# Side-chain swaps in an antibody against a DUF937 protein

The target is a DUF937 domain-containing protein from Litoribacter ruber, and the sequence used here may be just one domain of it. The site is largely helical, with short loops alongside, and the binder is an antibody Fv. The structures and binding effects described here all come from computation, and none is a measurement.

Target sequence: MIYKLIQQVSPELLGKFTSQFGLNADQAGKAVETTKESLQGSVVSEFTKGNVDGLLSVLNKGSGAAGNTVFANMANNLTGDYVKKLGLPDGIAEQMTGFALPFILNKFTGQTGGKVDKADLTKLLGGAAMGSVKDKVGGFLKGFGK

Starting design: VH: QVQLQQPGTDLVKPGASVKLSCKASGYTFTNNFMHWVKQRPGQGLEWIGNINPYTDAANQNEKFKNKATLTVDKSSSTAYMHLSSLTSEDSAVYYCAIYYRKNAYWGQGTTLTVSS VL: DIVMTQSQKFMSTSVGDRVSVTCKASQNDRSRVAWYQQKPGQSPKALIYSNSNRASGVPDRFTGSGSGTDFTLTISDVQSEDLTEYFCEQVLNLPFTFGGGTKLEIK

Backbone model:
């Protein structure tokens, strides 16, 4: 679901990366791809670590969860991935994260009405969008009382 | 230590142009957007625009698109704002600022006075 | 443009009190709010970024909160040096926009 949402808003992200952040078309395209991979990976990682309540808060409150440890981890990972995968300066990458992360999370809460529960999160992670991690997450989900 | 150095004052005549400077030190100049902010007495703070010194792309508040032009000189780590067709309404304090490493750093501001 | 409204231009308080400065955004979408302190003749000083995170070196008595359209800077145990002006800014969508300011005065 979150990967699919980022895919739906990709034209809007691309436009912001070019207009607001001054990236050329190639850089902005790579930034969109990086955003998809980074946020998907962060959702899986936080769930696997057992940060389920923090993750649900982020997914249901969007930018309203900004004081949350899971939100901070997602932001740090996204900034790091922009630097690592695009070679962007860290301050520019930080500003891009400050736009992209709340933008995507607020679109997600807009679509879900902020009503994602543990069972919904399990379906989200078990979806085909998380292919290579699916078997590992399935085992951990049983451990967390799905 | 992050510092943004701006000249303290500038006095210009109506109709003239001025180029305000902001010299950065204590960080890698191309790492952050440079922002410019106007403050008139009693009117609060207005965001003029920013510039990405990594790409040279600038964004300006539509209100200032025909007033201000933002540039950078990477070799001297200096940002510039050119103000044209000056009027008394351009008399203000002008700040440069960056957002970096969970903080904001502001220059001390340049007080511009436009007077006949 | 997103209008940031600080409805109270002046607030009276006493040293040791708790005071809350409010800021309302004209739109309930993707707001990311910073708070600044500005003393007379000085440049703004960052207090809060991203709604609720304290900037480095800012005392624990400063707390940011809020989401949607309603944002609050709370000062617990007000000190005499806190009796100055406070601004909010939305820093998500261009153009960035500031609130009109709130001056905190001795009661």
């Amino acid at each position: 679901m979150i990967y699919k949402l980022i895919q739906q808003v990709s034209p809007e992200l691309l436009g912001k990366f070019t207009s607001q952040f001054g990236l050329n078309a190639d850089q902005a395209g790579k930034a969109v791809e990086t955003t998809k991979e980074s946020l998907q990976g962060s959702v899986v990682s936080e769930f696997t670590k057992g940060n389920v309540d923090g993750l649900l808060s982020v997914l249901n409150k969007g930018s309203g969860a900004a004081g949350n440890t899971v939100f901070a981890n997602m932001a740090n990972n996204l900034t790091g991935d922009y630097v690592k995968k695009l070679g962007l300066p860290d301050g520019i990458a930080e500003q891009m994260t400050g736009f992209a992360l709340p933008f995507i999370l607020n679109k997600f809460t807009g679509q879900t009405g902020g009503k994602v529960d543990k069972a919904d999160l399990t379906k989200l992670l078990g979806g085909a969008a998380m292919g290579s991690v699916k078997d590992k997450v399935g085992g951990f989900l049983k451990g967390f009382g799905k | 230590q992050v510092q943004l150095q701006q000249p303290g004052t500038d006095l210009v005549k109506p109709g003239a142009s001025v180029k305000l400077s902001c010299k950065a030190s204590g960080y890698t100049f191309t790492n952050n957007f440079m922002h410019w902010v106007k403050q008139r007495p009693g009117q609060g703070l207005e965001w003029i625009g920013n510039i990405n010194p990594y790409t040279d792309a600038a964004n300006q508040n539509e209100k200032f698109k025909n007033k201000a032009t933002l540039t950078v000189d990477k070799s001297s780590s200096t940002a510039y704002m050119h103000l044209s067709s000056l009027t008394s309404e351009d008399s203000a304090v002008y700040y440069c600022a960056i957002y970096y490493r969970k903080n904001a750093y502001w220059g001390q501001g340049t007080t511009l006075t436009v007077s006949s | 443009d997103i209008v940031m409204t600080q409805s109270q231009k002046f607030m009276s308080t006493s040293v040791g009190d708790r005071v809350s400065v409010t800021c309302k955004a004209s739109q309930n979408d993707r707001s990311r709010v910073a708070w600044y302190q500005q003393k007379p003749g000085q440049s703004p000083k960052a207090l809060i970024y991203s709604n609720s995170n304290r900037a480095s070196g800012v005392p624990d008595r400063f707390t940011g909160s809020g989401s949607g359209t309603d944002f609050t800077l709370t000062i617990s145990d007000v000190q005499s040096e806190d009796l100055t002006e406070y601004f909010c800014e939305q820093v998500l969508n261009l153009p960035f926009t500031f609130g009109g300011g709130t001056k905190l005065e001795i009661k």

Numbering runs sequentially along each chain. Antibody residues are labelled heavy or light, and unlabelled residues belong to the target.

One part of the site runs from a helix carrying S19, Q20 and F21 into a loop at G22. Another runs from the G87–P89 loop into a helical stretch that includes D90, I92, E94, Q95, F99 and N106. At the start, the heavy chain sits mainly over Q20–G22 and P89–Q95, while the light chain meets Q20, G98, F99 and N106. Each variant is compared with the baseline, meaning the best design so far.

## Heavy N31D

Heavy N31D, in CDR-H1, is predicted to diminish binding sharply. The original asparagine lies against P89 and hydrogen-bonds to D90, while its backbone pairs with the backbone of G91 and I92. With aspartate, the complex cannot be modelled with confidence.

Aspartate has nearly the same shape, but replaces a hydrogen-bond donor with a negative charge. Repulsion from D90 is a likely cause of the loss. The baseline keeps asparagine.

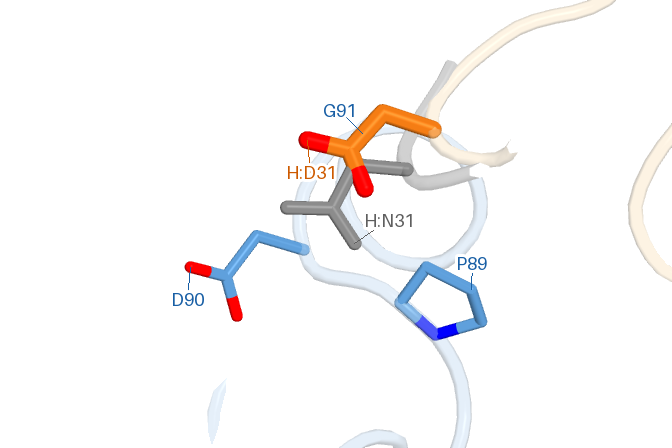
Heavy N31D beside P89, D90 and G91, with the old side chain in gray, the new one in orange and target residues in blue. Only one of the repeated predictions is pictured each time, with dashes for its possible hydrogen bonds; the text goes by what most predictions agree on, which may be fewer bonds.

## Heavy Y54W

Heavy Y54W, in CDR-H2, comes out ahead in the prediction. Tyrosine rests on P89, whereas tryptophan covers L88 as well. Elsewhere, backbone hydrogen bonds appear from heavy Y99 to Q95 and from light R30 to N106.

Leucine and proline offer a nonpolar surface, and the broader indole ring plausibly buries more of it. Heavy W54 enters the baseline.

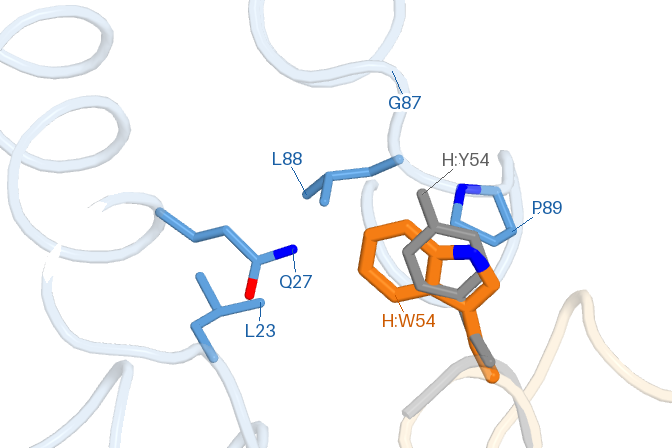
Heavy Y54W with L23, Q27 and the G87–P89 loop.

## Light R30Y

With light R30Y, in CDR-L1, the design ranks better. The arginine lies against N106 and hydrogen-bonds to T109 and the backbone of K61, while its own backbone bonds to S63 and N106. Tyrosine holds no persistent contact in this model, and heavy T55 also stops resting on G22.

The contacts do not explain the gain, since the preferred design has the sparser set. Light Y30 is carried forward.

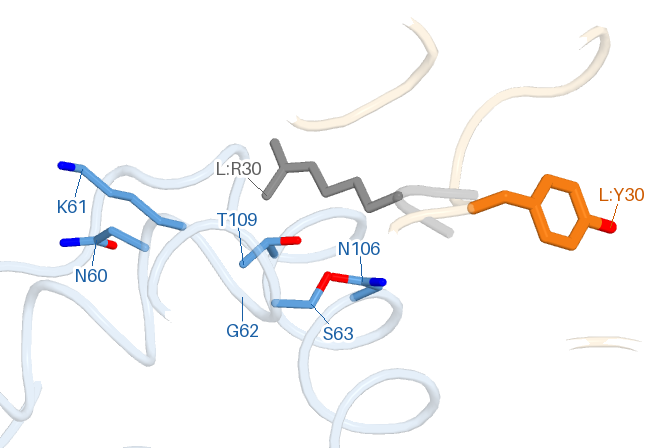
Light R30Y with N60–S63, N106 and T109.

## Heavy W54Y and heavy N59L

Together, heavy W54Y and heavy N59L, both in CDR-H2, are expected to hurt. The restored tyrosine still lies on L88 and P89 and adds a hydrogen bond to the G87 backbone. Leucine gives up the bond from heavy N59 to the Q20 backbone and only grazes S19 and Q20. Heavy T55 and heavy A57 pick up contacts with G22, while light N53 loses its bond to the A66 backbone.

The result agrees with the earlier preference for tryptophan, but leucine may also suit its polar surroundings poorly, and the effects cannot be separated. Neither swap is kept.

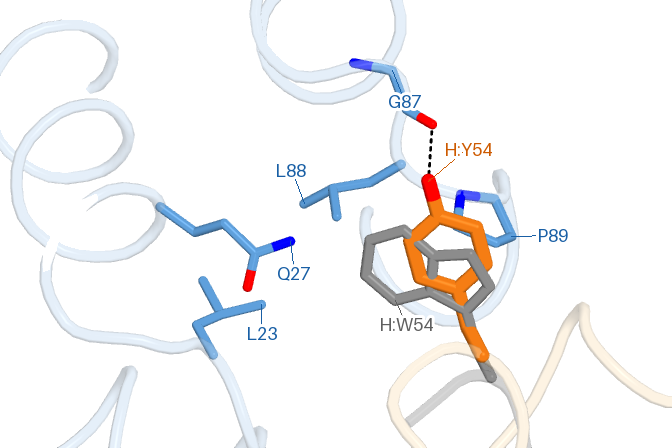
Heavy W54Y, one of the paired swaps, with L23, Q27 and G87–P89.

## Heavy F33V

Heavy F33V, in CDR-H1, is far inferior by the score. Phenylalanine nestles against F21, I92 and Q95, bridging the two parts of the site. Valine just brushes I92. Heavy N59 and light N53 lose their hydrogen bonds to the target, while CDR-H2 gains contacts at G22 and G87.

Valine is hydrophobic too, but is probably too short to fill this space, and the new loop contacts do not compensate. Heavy F33 stays.

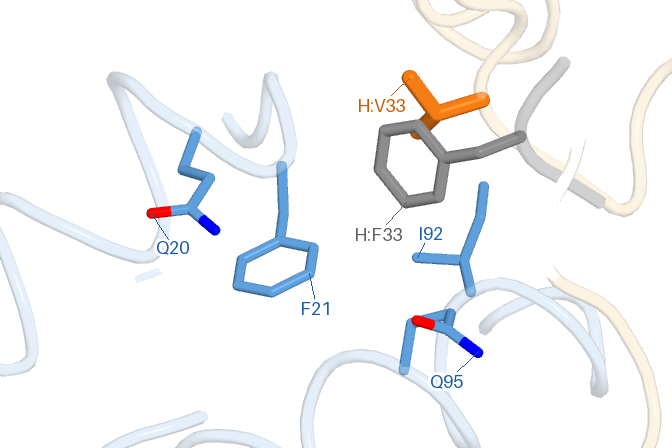
Heavy F33V among Q20, F21, I92 and Q95.

## Heavy Y99F

Heavy Y99F, in CDR-H3, leaves the prediction about level. Tyrosine engages Q95 through a backbone hydrogen bond, whereas phenylalanine lies against that residue. The bond from light N53 to A66 also drops out.

The swap removes only a hydroxyl that has no hydrogen bond of its own to the target, which may be why it matters little. The baseline retains tyrosine.

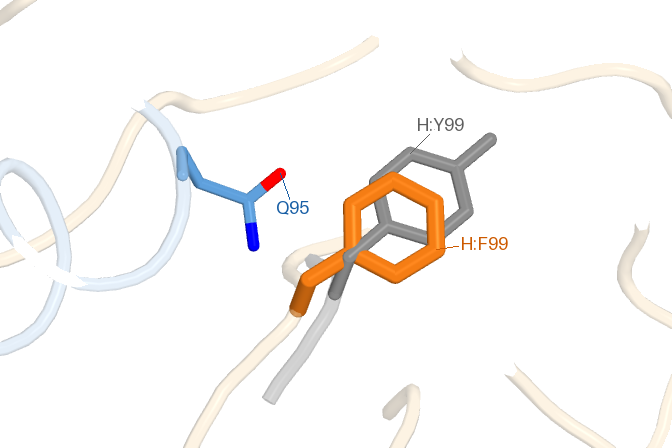
Heavy Y99F next to Q95.

## Heavy N59G

The design ranks about the same with heavy N59G. Removing the side chain removes its hydrogen bond to the Q20 backbone and leaves no lasting contact there. Heavy W54 gains a contact with I92, and heavy T55 settles against G22 and bonds to its backbone. Heavy R101 and light N53 lose their bonds to E94 and A66, respectively.

The asparagine bond appears dispensable, perhaps because its neighbours in the loop can adjust. The swap is not adopted.

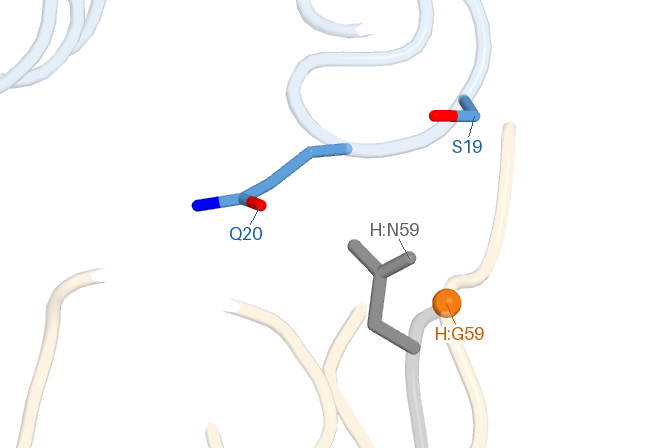
Heavy N59G near S19 and Q20.

## Heavy Y100R and light S50D

Combining heavy Y100R in CDR-H3 with light S50D in CDR-L2 is predicted to boost binding. In the current baseline, heavy Y100 only skims E94. Arginine forms salt bridges with D90 and E94. Light D50 remains at the fringe of A66, just as the serine was, and light Y30 now rests on N106.

D90 and E94 lie about a helical turn apart, making an acidic patch that suits a long, positively charged side chain. That pairing is the likeliest explanation, although neither swap is tested alone. Both join the baseline.

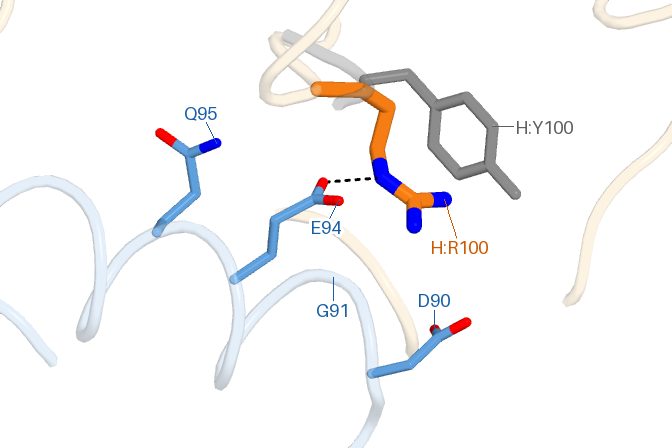
Heavy Y100R, one of the paired swaps, with D90, G91, E94 and Q95.

## Heavy W54A

Heavy W54A comes out far behind in the prediction. Tryptophan covers L88 and P89, while alanine keeps no consistent hold on the target. Heavy F33 also loses its contact with Q95, and heavy N52 its hydrogen bond to the F21 backbone.

Alongside the tyrosine comparison, this suggests that a broad ring both covers the loop and steadies nearby heavy-chain contacts. Tryptophan remains in place.

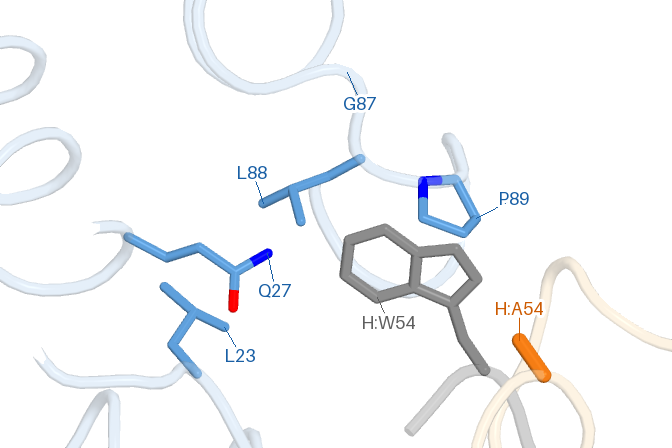
Heavy W54A with L23, Q27 and G87–P89.

## Light L92F

Light L92F, in CDR-L3, makes no clear difference to the score. Leucine lies on F99 and bonds to Q20 through its backbone. Phenylalanine preserves these contacts and extends to P102 and F103.

Reaching more of the nonpolar helix face brings no evident benefit, so leucine may already supply what is useful here. The baseline is unchanged.

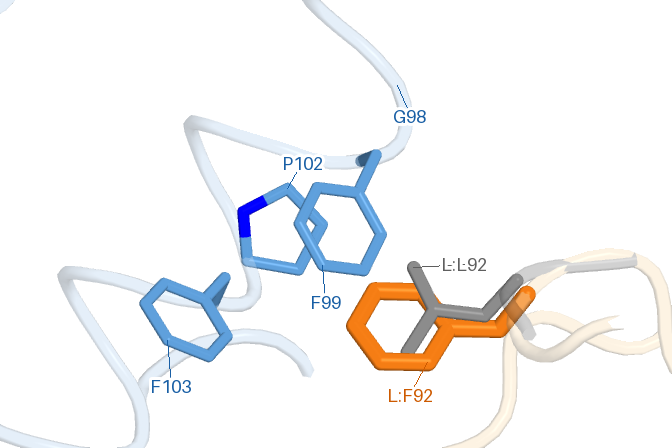
Light L92F against G98, F99, P102 and F103.

## Heavy N59S

Heavy N59S is expected neither to help nor to hurt appreciably. Serine hydrogen-bonds to the backbone of S19, where asparagine bonds to that of Q20. Heavy T55 and heavy A57 gain contacts with G22, and light L94 adds a backbone bond to Q20.

As with glycine, the position seems to tolerate a smaller residue and some local rearrangement. Asparagine is retained.

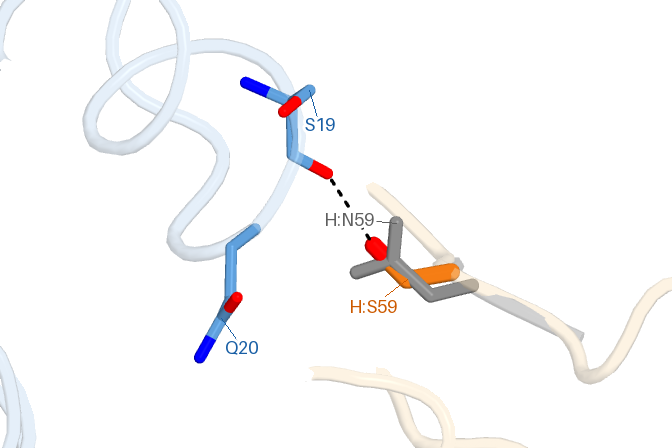
Heavy N59S beside S19 and Q20.

## Heavy N52E and light L94Y

The variant with heavy N52E in CDR-H2 and light L94Y in CDR-L3 ranks far worse. In the baseline, heavy N52 hydrogen-bonds to the F21 backbone and light L94 rests on Q20. After the swaps, no reliable bound arrangement emerges.

Glutamate cannot donate a hydrogen bond to a backbone carbonyl as asparagine can, and tyrosine might crowd Q20. Either swap, or both, could be responsible, and neither is carried forward.

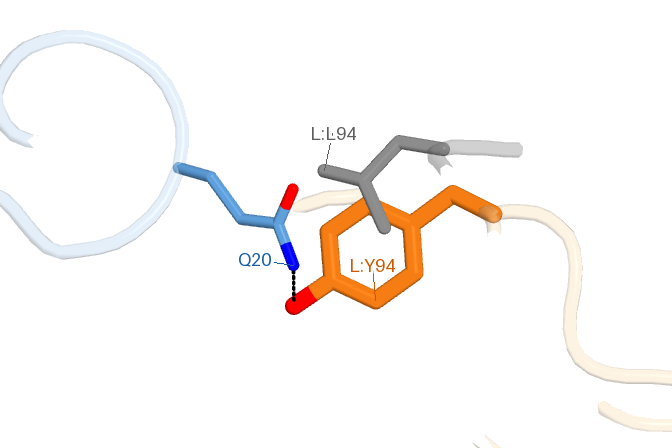
Light L94Y, one of the paired swaps, next to Q20.

## Light L92I

With light L92I, predicted binding holds roughly steady. Isoleucine reproduces leucine's contact with F99 and its backbone hydrogen bond to Q20.

Taken with phenylalanine, this suggests that the position accepts hydrophobic side chains of several shapes. Leucine stays in the baseline.

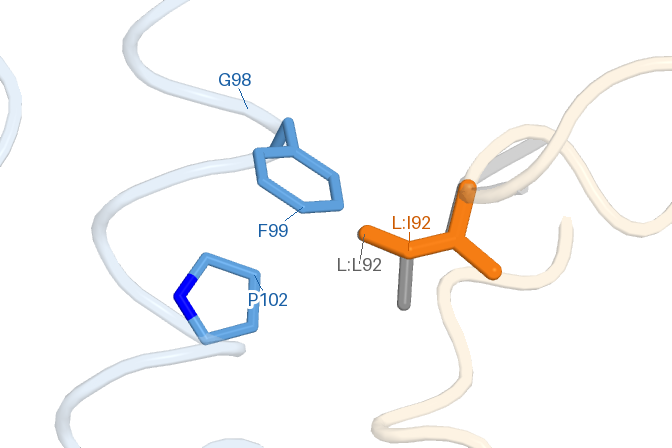
Light L92I with G98, F99 and P102.

## Light Y30S

Light Y30S finishes about even with the baseline in the prediction. Tyrosine by now lies against N106 and makes a backbone hydrogen bond to S63, while serine has no sustained contact.

Since the ring can go at little cost, the earlier gain may owe more to removing arginine than to adding tyrosine. Light Y30 is kept.

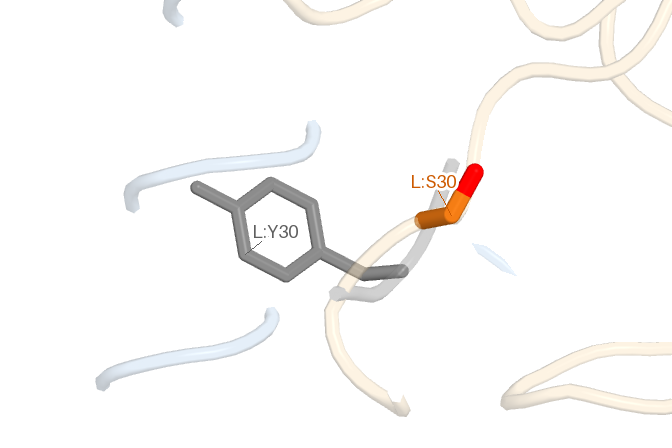
Light Y30S, with the old binder overlaid on the new pose and no target residue near enough to draw.

## The final design

The best design overall carries heavy Y54W, heavy Y100R, light R30Y and light S50D. It ranks far better than the start, and its interface is predicted with confidence.

Final design: VH: QVQLQQPGTDLVKPGASVKLSCKASGYTFTNNFMHWVKQRPGQGLEWIGNINPWTDAANQNEKFKNKATLTVDKSSSTAYMHLSSLTSEDSAVYYCAIYRRKNAYWGQGTTLTVSS VL: DIVMTQSQKFMSTSVGDRVSVTCKASQNDYSRVAWYQQKPGQSPKALIYDNSNRASGVPDRFTGSGSGTDFTLTISDVQSEDLTEYFCEQVLNLPFTFGGGTKLEIK

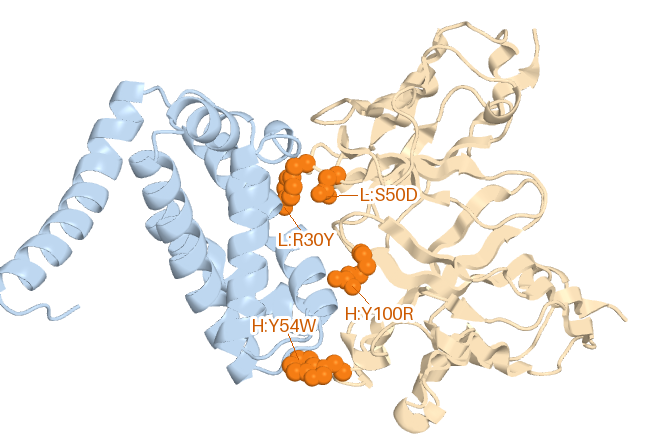
The whole final complex, with the target in pale blue, the binder in pale orange and side chains that differ from the start as orange spheres.

## What this target wants from a binder

The predictions favor an interface carried by the heavy chain, with large aromatics on the nonpolar surfaces. Heavy F33 spans F21, I92 and Q95, and heavy W54 covers L88 and P89. Small side chains at either position are the thing to avoid.

Near the acidic patch, they favor a neutral hydrogen-bond donor at heavy N31 and disfavor aspartate there. Heavy R100 complements D90 and E94, though its benefit is seen only together with light D50. Heavy N52 and light L94 are safest left alone, since changing them together is heavily penalized.

Other positions look more forgiving. Light 92 accepts leucine, isoleucine or phenylalanine against F99, heavy 99 accepts tyrosine or phenylalanine, and heavy 59 accepts asparagine, serine or glycine. At light 30, tyrosine is preferred to arginine, and serine does about as well. Extra contacts at these positions do not by themselves improve predicted binding.